# Substitutions in a minibinder against the HSDR_N domain

The target is the type I restriction enzyme R protein N terminus (HSDR_N) from Thermoflavifilum.

Target sequence: MFSLQFPEFHFRIMNRGQQRYIFDRIRKRYVALTPEEWVRQHVLHYLIDVAGYPSGLMAVEKRIPGHSQSRRADIVVYDPDLQPWMVVECKAPDVPLQEDTLMQIAGYNFPLQARYLFITNGHTCWLCDGHAHPPALLNQLPPWPGSQAST

Starting binder sequence: MSNEERKEKVTDELEKALEEDKPKEEVKKLLQEIQKREGFSEETQKEVEEFIDKTDDPLEILNFFFEVYFALMAQ

A model of the two together, with the target as the first chain:
């Protein structure tokens, strides 16, 4: 387990009546600002602005293939070949990360076959490399596979 | 003006309208003005008009408009 050091991100937050909304730059829409959404938006901004993951190859609340029950992965990051590379699950800050949570993200990933499984509540992060033998927990975000590897 | 600056300006205008709780008629007029300024095709303007007419919630109208606008700016 590890934690991320979130810088001060600039979010677009608006009030409408007694409800707060936050702009999601991947979904390109205002969504209700909940504790879970707050974590998700921090993670999204971190992945893009700090880790350098390409926003154009990210999806939020992606429908999972093969599920007729309209299940959705929280965040999916794609590799340069447009294959799922990392699946991310964001929880509200007061939700502890437990074994059941890992099993949930593993279930979402089975049809996607992403290499990395990442789960966080904003305080604690779990990151698994599912291609390691045995599967390994990592202590930092991996570089995106299409980033400047050679010139 | 860059595409990012144009997106920022449009986003600011729509965000303000939502925060001020503008009635649907004023939101519709604002969206019509933005579409003309940003050069939306007549076909796209008709599609937006049809969505506005069938939708009561200004938030859903503006979220639909964001989806259309950002798709056009990505071309």

All structures and outcomes here are computed predictions rather than measurements, so real binding may differ.

## Mutant 1: F66L and F70Y

With F66L and F70Y in binder helix 4, the modelled interaction gets stronger than in the starting design. F66 lies against target F23 and Y30, whereas the smaller leucine touches only Y30. Tyrosine at position 70 adds a hydroxyl while keeping the ring against target F23 and K28.

Elsewhere, binder E8 gains a backbone hydrogen bond with target R12, binder E19 bonds to the backbone of target N15, and binder L62 meets Y30. The helices may be settling into a better fit, though neither substitution can be credited alone. This mutant becomes the current lead.

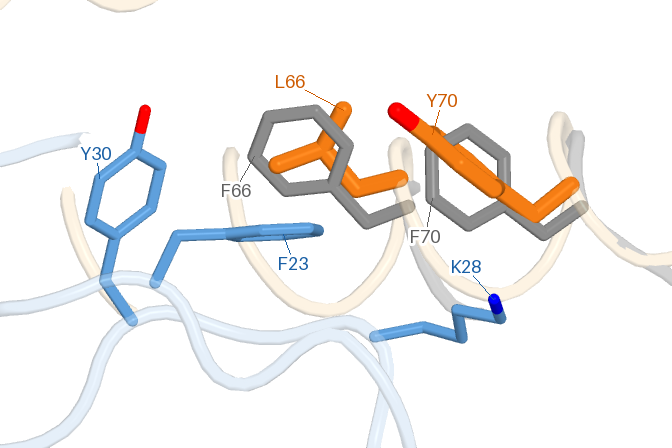
F66L and F70Y beside target F23, K28 and Y30, with old side chains in gray, new ones in orange and target residues in blue. These views use one predicted model apiece and draw its polar contacts as dashes; only those that persist from model to model count as bonds in the text.

## Mutant 2: E15F and L18Y

Placing E15F and L18Y in helix 1 makes the modelled interaction much weaker. In the current lead, E15 forms a salt bridge with target R12, hydrogen-bonds to target Y30, and rests against both Y30 and M14. Binder L18 also touches target M14.

The mutant cannot be placed reliably on the target, so its contacts are unknown. Phenylalanine can make neither of the glutamate's polar bonds, and two added rings may crowd this patch. Neither is kept.

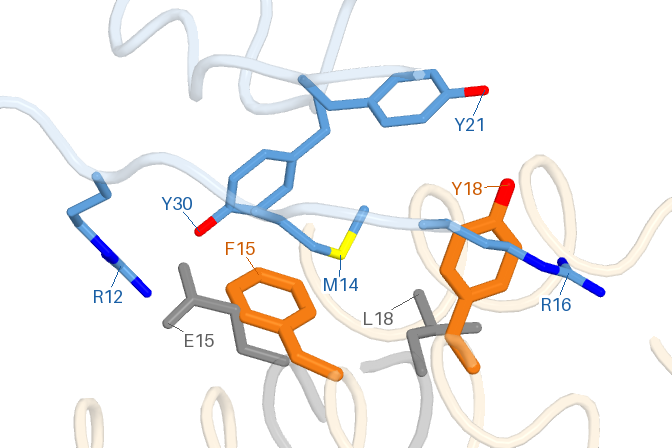
E15F and L18Y with target R12, M14, R16, Y21 and Y30.

## Mutant 3: E15K and E19K

Two charge reversals in helix 1, E15K and E19K, greatly weaken the modelled interaction. They replace the glutamate paired with target R12 and the one that touches target M14 and bonds to the N15 backbone. No dependable binding geometry emerges. Repulsion from a target surface rich in arginine is a plausible cause, and the current lead stands.

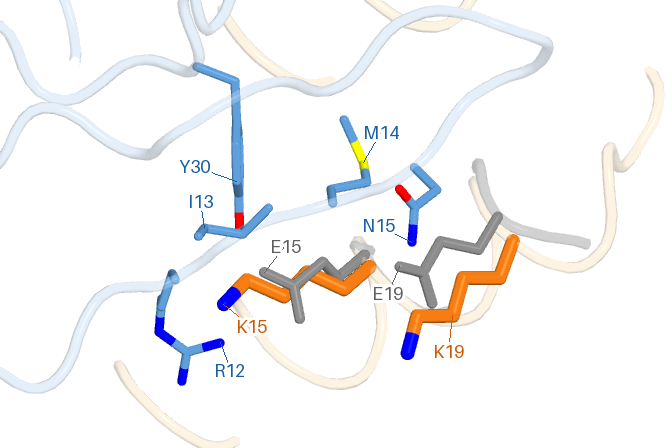
E15K and E19K overlaid on the earlier design's pose, with target R12, I13, M14, N15 and Y30.

## Mutant 4: G39K and V68T

When G39K in a binder loop joins V68T in helix 4, the modelled interaction gets stronger. Neither position touches the target consistently, before or after. The binder even loses the hydrogen bonds from E15 to target Y30 and from E19 to target N15, along with the contact between its L62 and Y30.

The contacts therefore do not explain the gain, which might arise indirectly through the binder's own fold. Both substitutions enter the current lead.

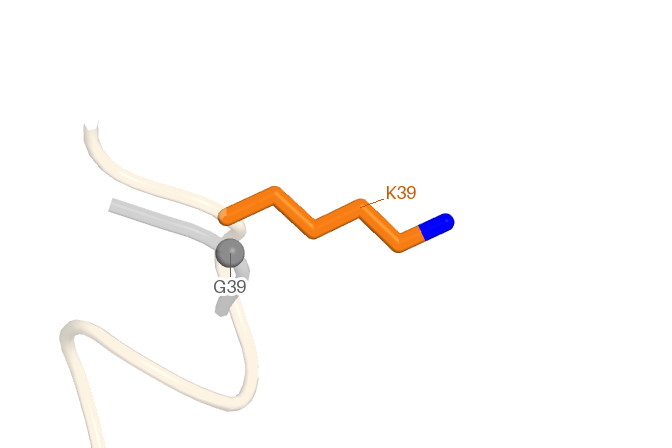
G39K, with no target residue near enough to be drawn.

## Mutant 5: L59V

L59V, early in helix 4, leaves the modelled interaction essentially unchanged. Valine reaches target Y21 just as leucine does, suggesting that a smaller hydrophobic side chain suffices here.

Binder D57 loses its salt bridge with target R16. Meanwhile, binder T11 meets target Y30, binder L18 gains a backbone hydrogen bond with R16, and binder E19 regains its bond to target N15. These shifts may offset one another. The current lead retains L59.

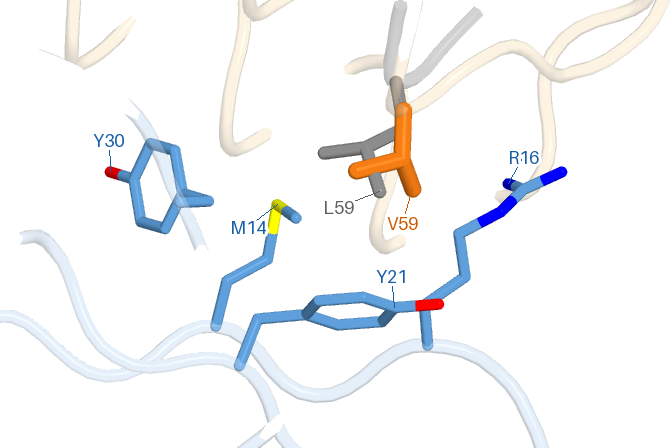
L59V among target M14, R16, Y21 and Y30.

## Mutant 6: D12E and E19K

The helix 1 pair D12E and E19K gives a far weaker modelled interaction. Beforehand, D12 is salt-bridged to target R12 and E19 lies against target M14. Afterwards, the binder's placement is too uncertain to assign contacts.

D12E preserves the charge while lengthening the side chain, whereas E19K reverses the charge. Having also appeared in mutant 3, E19K is a reasonable suspect, but neither mutant isolates it. The pair is dropped.

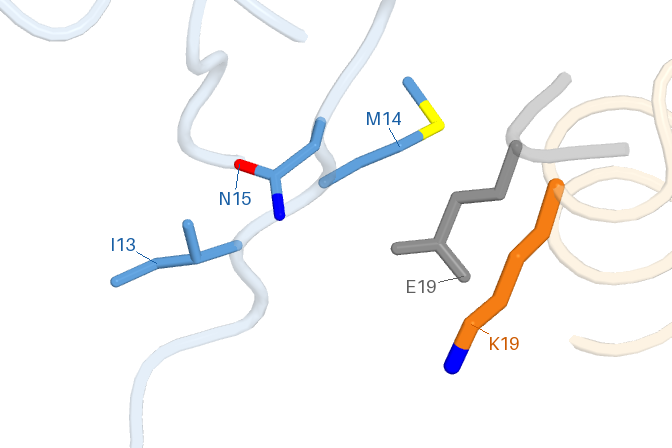
E19K near target I13, M14 and N15.

## Mutant 7: D57E and N63L

With D57E in a loop and N63L in helix 4, the modelled interaction weakens sharply. In the current lead, D57 pairs with target R16, while N63 lies along target R29 and hydrogen-bonds to the backbone of target Y30.

The mutant yields no trustworthy arrangement of the complex. A leucine side chain cannot hydrogen-bond, so it might leave a target backbone group without a partner. The longer acid at position 57 could also contribute. Neither substitution goes forward.

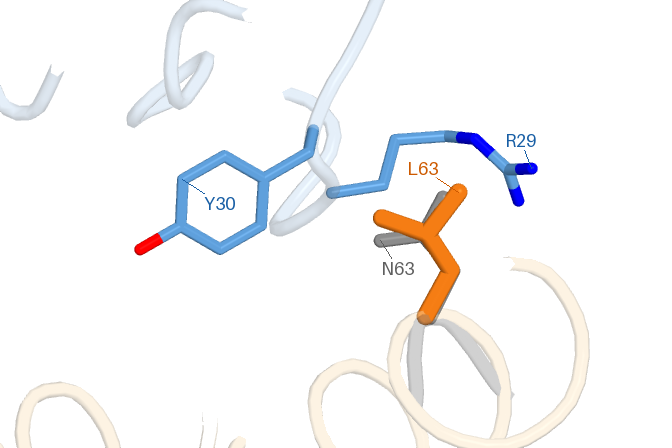
N63L superimposed on the earlier design's pose, beside target R29 and Y30.

## Mutant 8: L66F and Y70H

Combining L66F and Y70H in helix 4 leaves the modelled interaction much weaker. The restored phenylalanine touches target F23 as well as Y30, but histidine at position 70 loses F23 and keeps only target K28. Binder E15 regains its hydrogen bond to Y30 and loses contact with target M14.

The smaller, more polar histidine may cover F23 poorly, or phenylalanine may fit position 66 less well than leucine. The current lead keeps L66 and Y70.

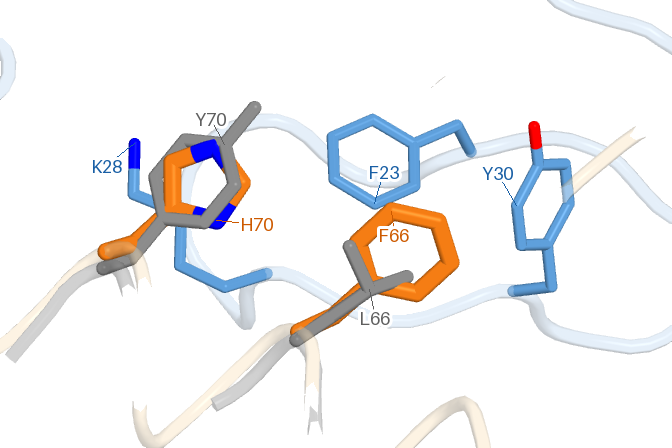
L66F and Y70H with target F23, K28 and Y30.

## Mutant 9: N63W

N63W alone makes the modelled interaction far weaker. The compact asparagine in helix 4 fits against target R29 and bonds to the Y30 backbone, whereas the tryptophan mutant has no reliably predicted position. Its large ring probably cannot reproduce that close polar contact. This reading also fits N63L in mutant 7, and N63 stays.

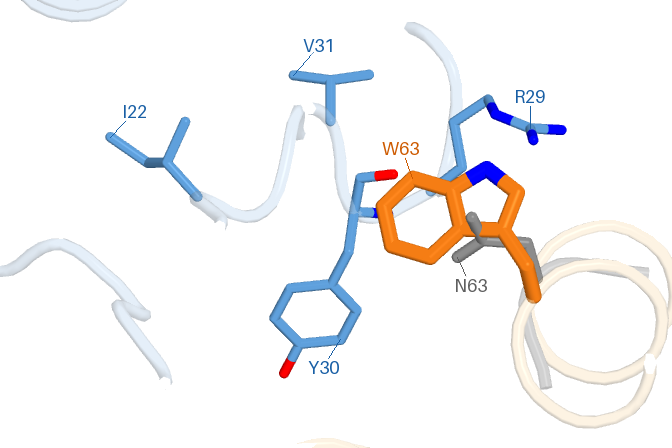
N63W overlaid on the earlier design's pose, with target I22, R29, Y30 and V31.

## Mutant 10: E8Q and Y70W

E8Q in helix 1 and Y70W in helix 4 together weaken the modelled interaction greatly. Neutral glutamine still hydrogen-bonds to target R12 but gives up the salt bridge. Tryptophan touches target F23 and K28, as tyrosine does.

The three contacts lost in mutant 4 all return, a reminder that added contacts need not mean a better design. The missing charge or the bulkier ring could be responsible, and both substitutions are set aside.

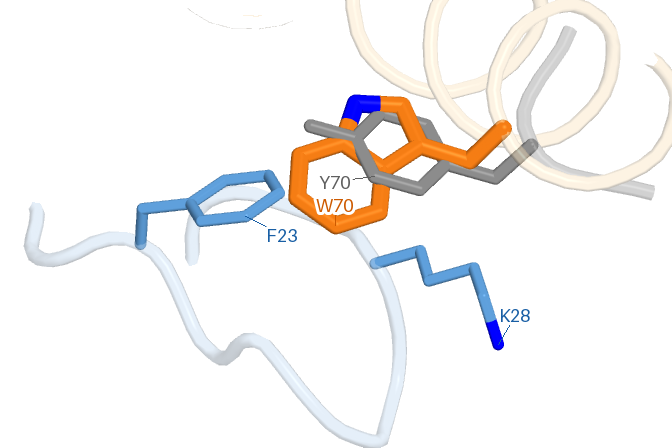
Y70W beside target F23 and K28.

## Mutant 11: L62V

With the single substitution L62V in helix 4, the modelled interaction gets much stronger. Neither the leucine being replaced nor the valine makes a lasting target contact. The visible gain is the hydrogen bond from binder E15 to target Y30.

A shorter side chain may let neighbouring residues settle more favourably. The hydrogen bond alone is an incomplete explanation, since mutants 8 and 10 also have it. V62 joins the current lead.

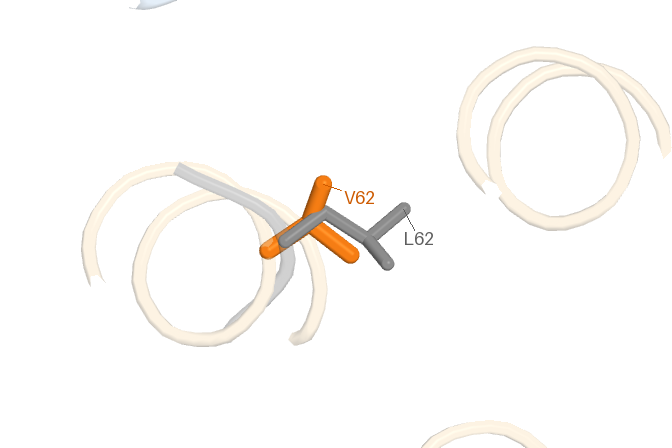
L62V, with no target residue close enough to show.

## Mutant 12: V62L and L66F

Returning two helix 4 positions to their starting residues, through V62L and L66F, makes the modelled interaction much weaker. Position 62 still has no consistent target partner, and F66 adds target F23 to the existing contact with Y30. Binder E8 loses its backbone hydrogen bond with target R12, and binder L18 parts from target R16.

Undoing L62V could account for the decline by itself, so the role of F66 remains uncertain. The current lead is unchanged.

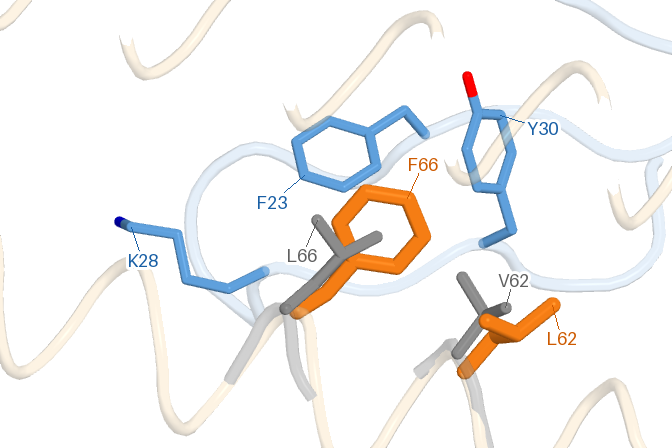
L66F and V62L with target F23, K28 and Y30.

## Mutant 13: E15K and E67A

E15K in helix 1, paired with E67A in helix 4, produces a far weaker modelled interaction. Lysine still lies against target M14 and Y30 and finds a hydrogen bond to the backbone of target I13. However, it lacks the glutamate's salt bridge to target R12 and hydrogen bond to Y30.

Binder E67 rests on target K28 and pairs with target R29, while alanine only grazes K28. Binder E19 regains its bond to target N15, but binder E8 and L18 lose the same contacts as in mutant 12. Removing two acids from this basic surface is the likely cost, and the mutant is not kept.

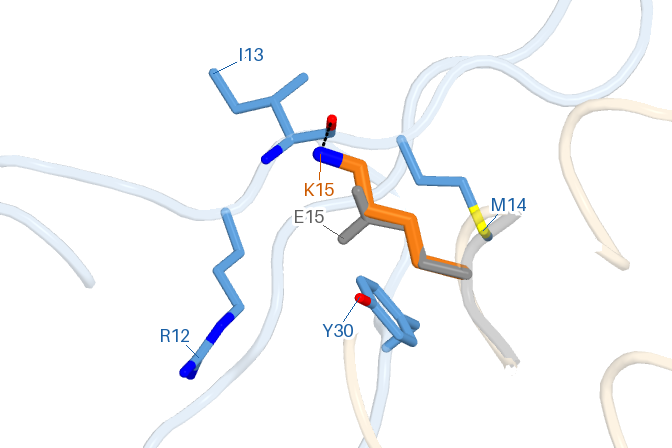
E15K among target R12, I13, M14 and Y30.

## Mutant 14: E15Y

On its own, E15Y sharply weakens the modelled interaction. The glutamate ties helix 1 to target R12, M14 and Y30, and with tyrosine there the prediction settles on no convincing complex. Loss of charge, added bulk or both may be responsible. Here position 15 is tested without a second substitution, and the current lead keeps its glutamate.

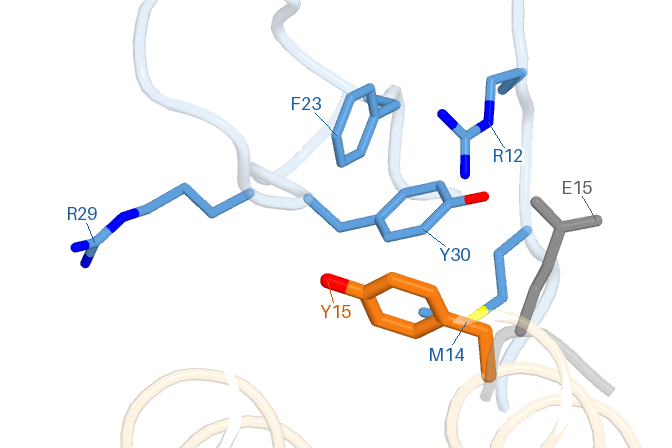
E15Y with target R12, M14, F23, R29 and Y30.

## Mutant 15: E8V

After E8V in helix 1, the modelled interaction holds about steady. Valine merely brushes target R12, giving up both the salt bridge and the backbone hydrogen bond. Binder D12 and E15 also pair with R12, which may make a third acid dispensable. This points towards Y70W as the likelier problem in mutant 10, without proving it. E8 remains in the current lead.

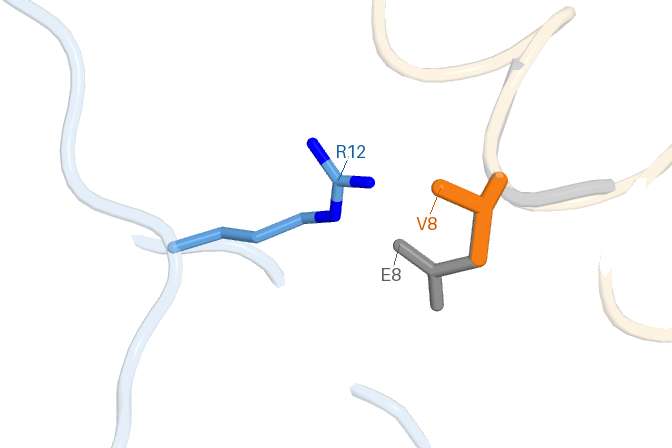
E8V beside target R12.

## Mutant 16: L18Q and E67A

L18Q in helix 1 and E67A in helix 4 make the modelled interaction much weaker. In the current lead, L18 lies against target M14 and R16, and E67 engages target K28 and R29. The mutant's docking is too uncertain to describe.

Polar glutamine may suit the methionine less well than leucine does, and alanine cannot form a salt bridge. Their effects cannot be separated, and neither is adopted.

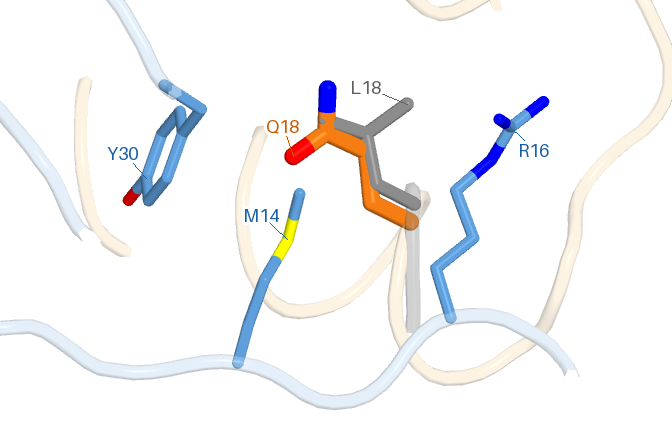
L18Q superimposed on the earlier design's pose, with target M14, R16 and Y30.

## Mutant 17: E15V and P58D

With E15V in helix 1 and P58D at the start of helix 4, the modelled interaction gets weaker. Valine keeps contact with target M14 and Y30 but loses the polar bonds to R12 and Y30. Position 58 only skims target R16 as either residue. Binder T11 gains contact with Y30 and binder E19 bonds to target N15, while binder E8 loses its backbone bond with R12.

The decline is milder than in the other position 15 mutants, perhaps because valine brings neither a large ring nor a positive charge, though P58D may also contribute. The current lead stands.

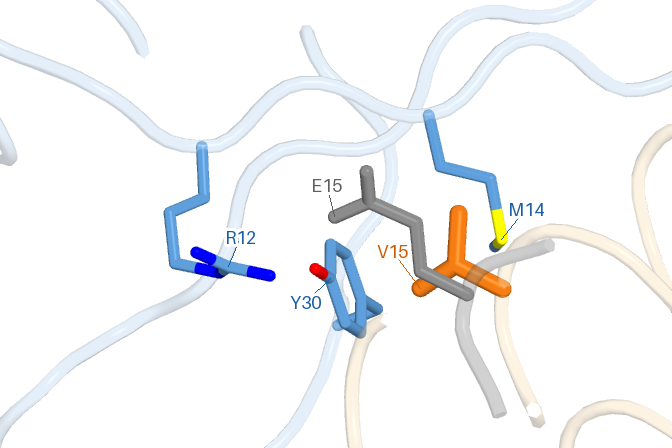
E15V near target R12, M14 and Y30.

## The resulting design

The best design is mutant 11, which carries G39K, L62V, F66L, V68T and F70Y. Its modelled interaction is much stronger than that of the starting binder, and its interface is predicted with confidence.

Final binder sequence: MSNEERKEKVTDELEKALEEDKPKEEVKKLLQEIQKREKFSEETQKEVEEFIDKTDDPLEIVNFFLETYYALMAQ

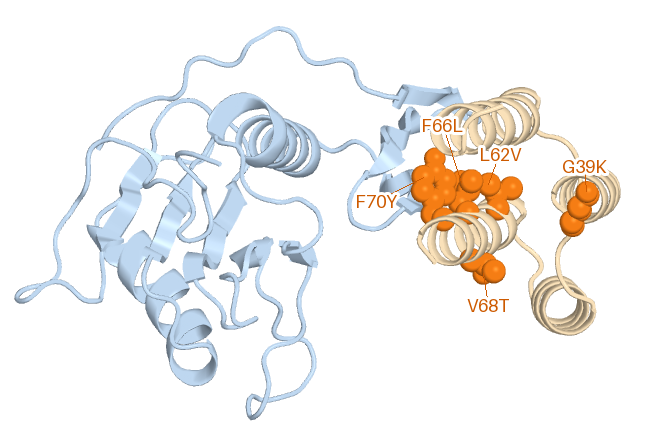
The whole final complex, with the target in pale blue, the binder in pale orange and side chains that differ from the start as orange spheres.

## What this target wants from a binder

The predictions favour acidic side chains facing the arginines on the target's strands. Binder E8, D12 and E15 meet target R12, binder D57 meets R16, and binder E60 and E67 meet R29. Glutamate at position 15 has the best support, combining a salt bridge, a hydrogen bond and nonpolar contact. Position 8, by contrast, tolerates valine. At position 63, the predictions favour a compact asparagine that can bond to the target's Y30 backbone.

Nonpolar contacts complete the interface: leucine at binder position 18 against target M14, leucine or valine at 59 against Y21, and the L66 and Y70 pair against Y30, F23 and K28. Away from direct contact, valine is strongly preferred to leucine at 62, and K39 with T68 is favoured as a pair.

The predictions argue most directly against large aromatic residues at binder positions 15 and 63. On the less certain evidence of paired substitutions, they also discourage lysine at 15 or 19, glutamine or tyrosine at 18, alanine at 67, and histidine or tryptophan at 70.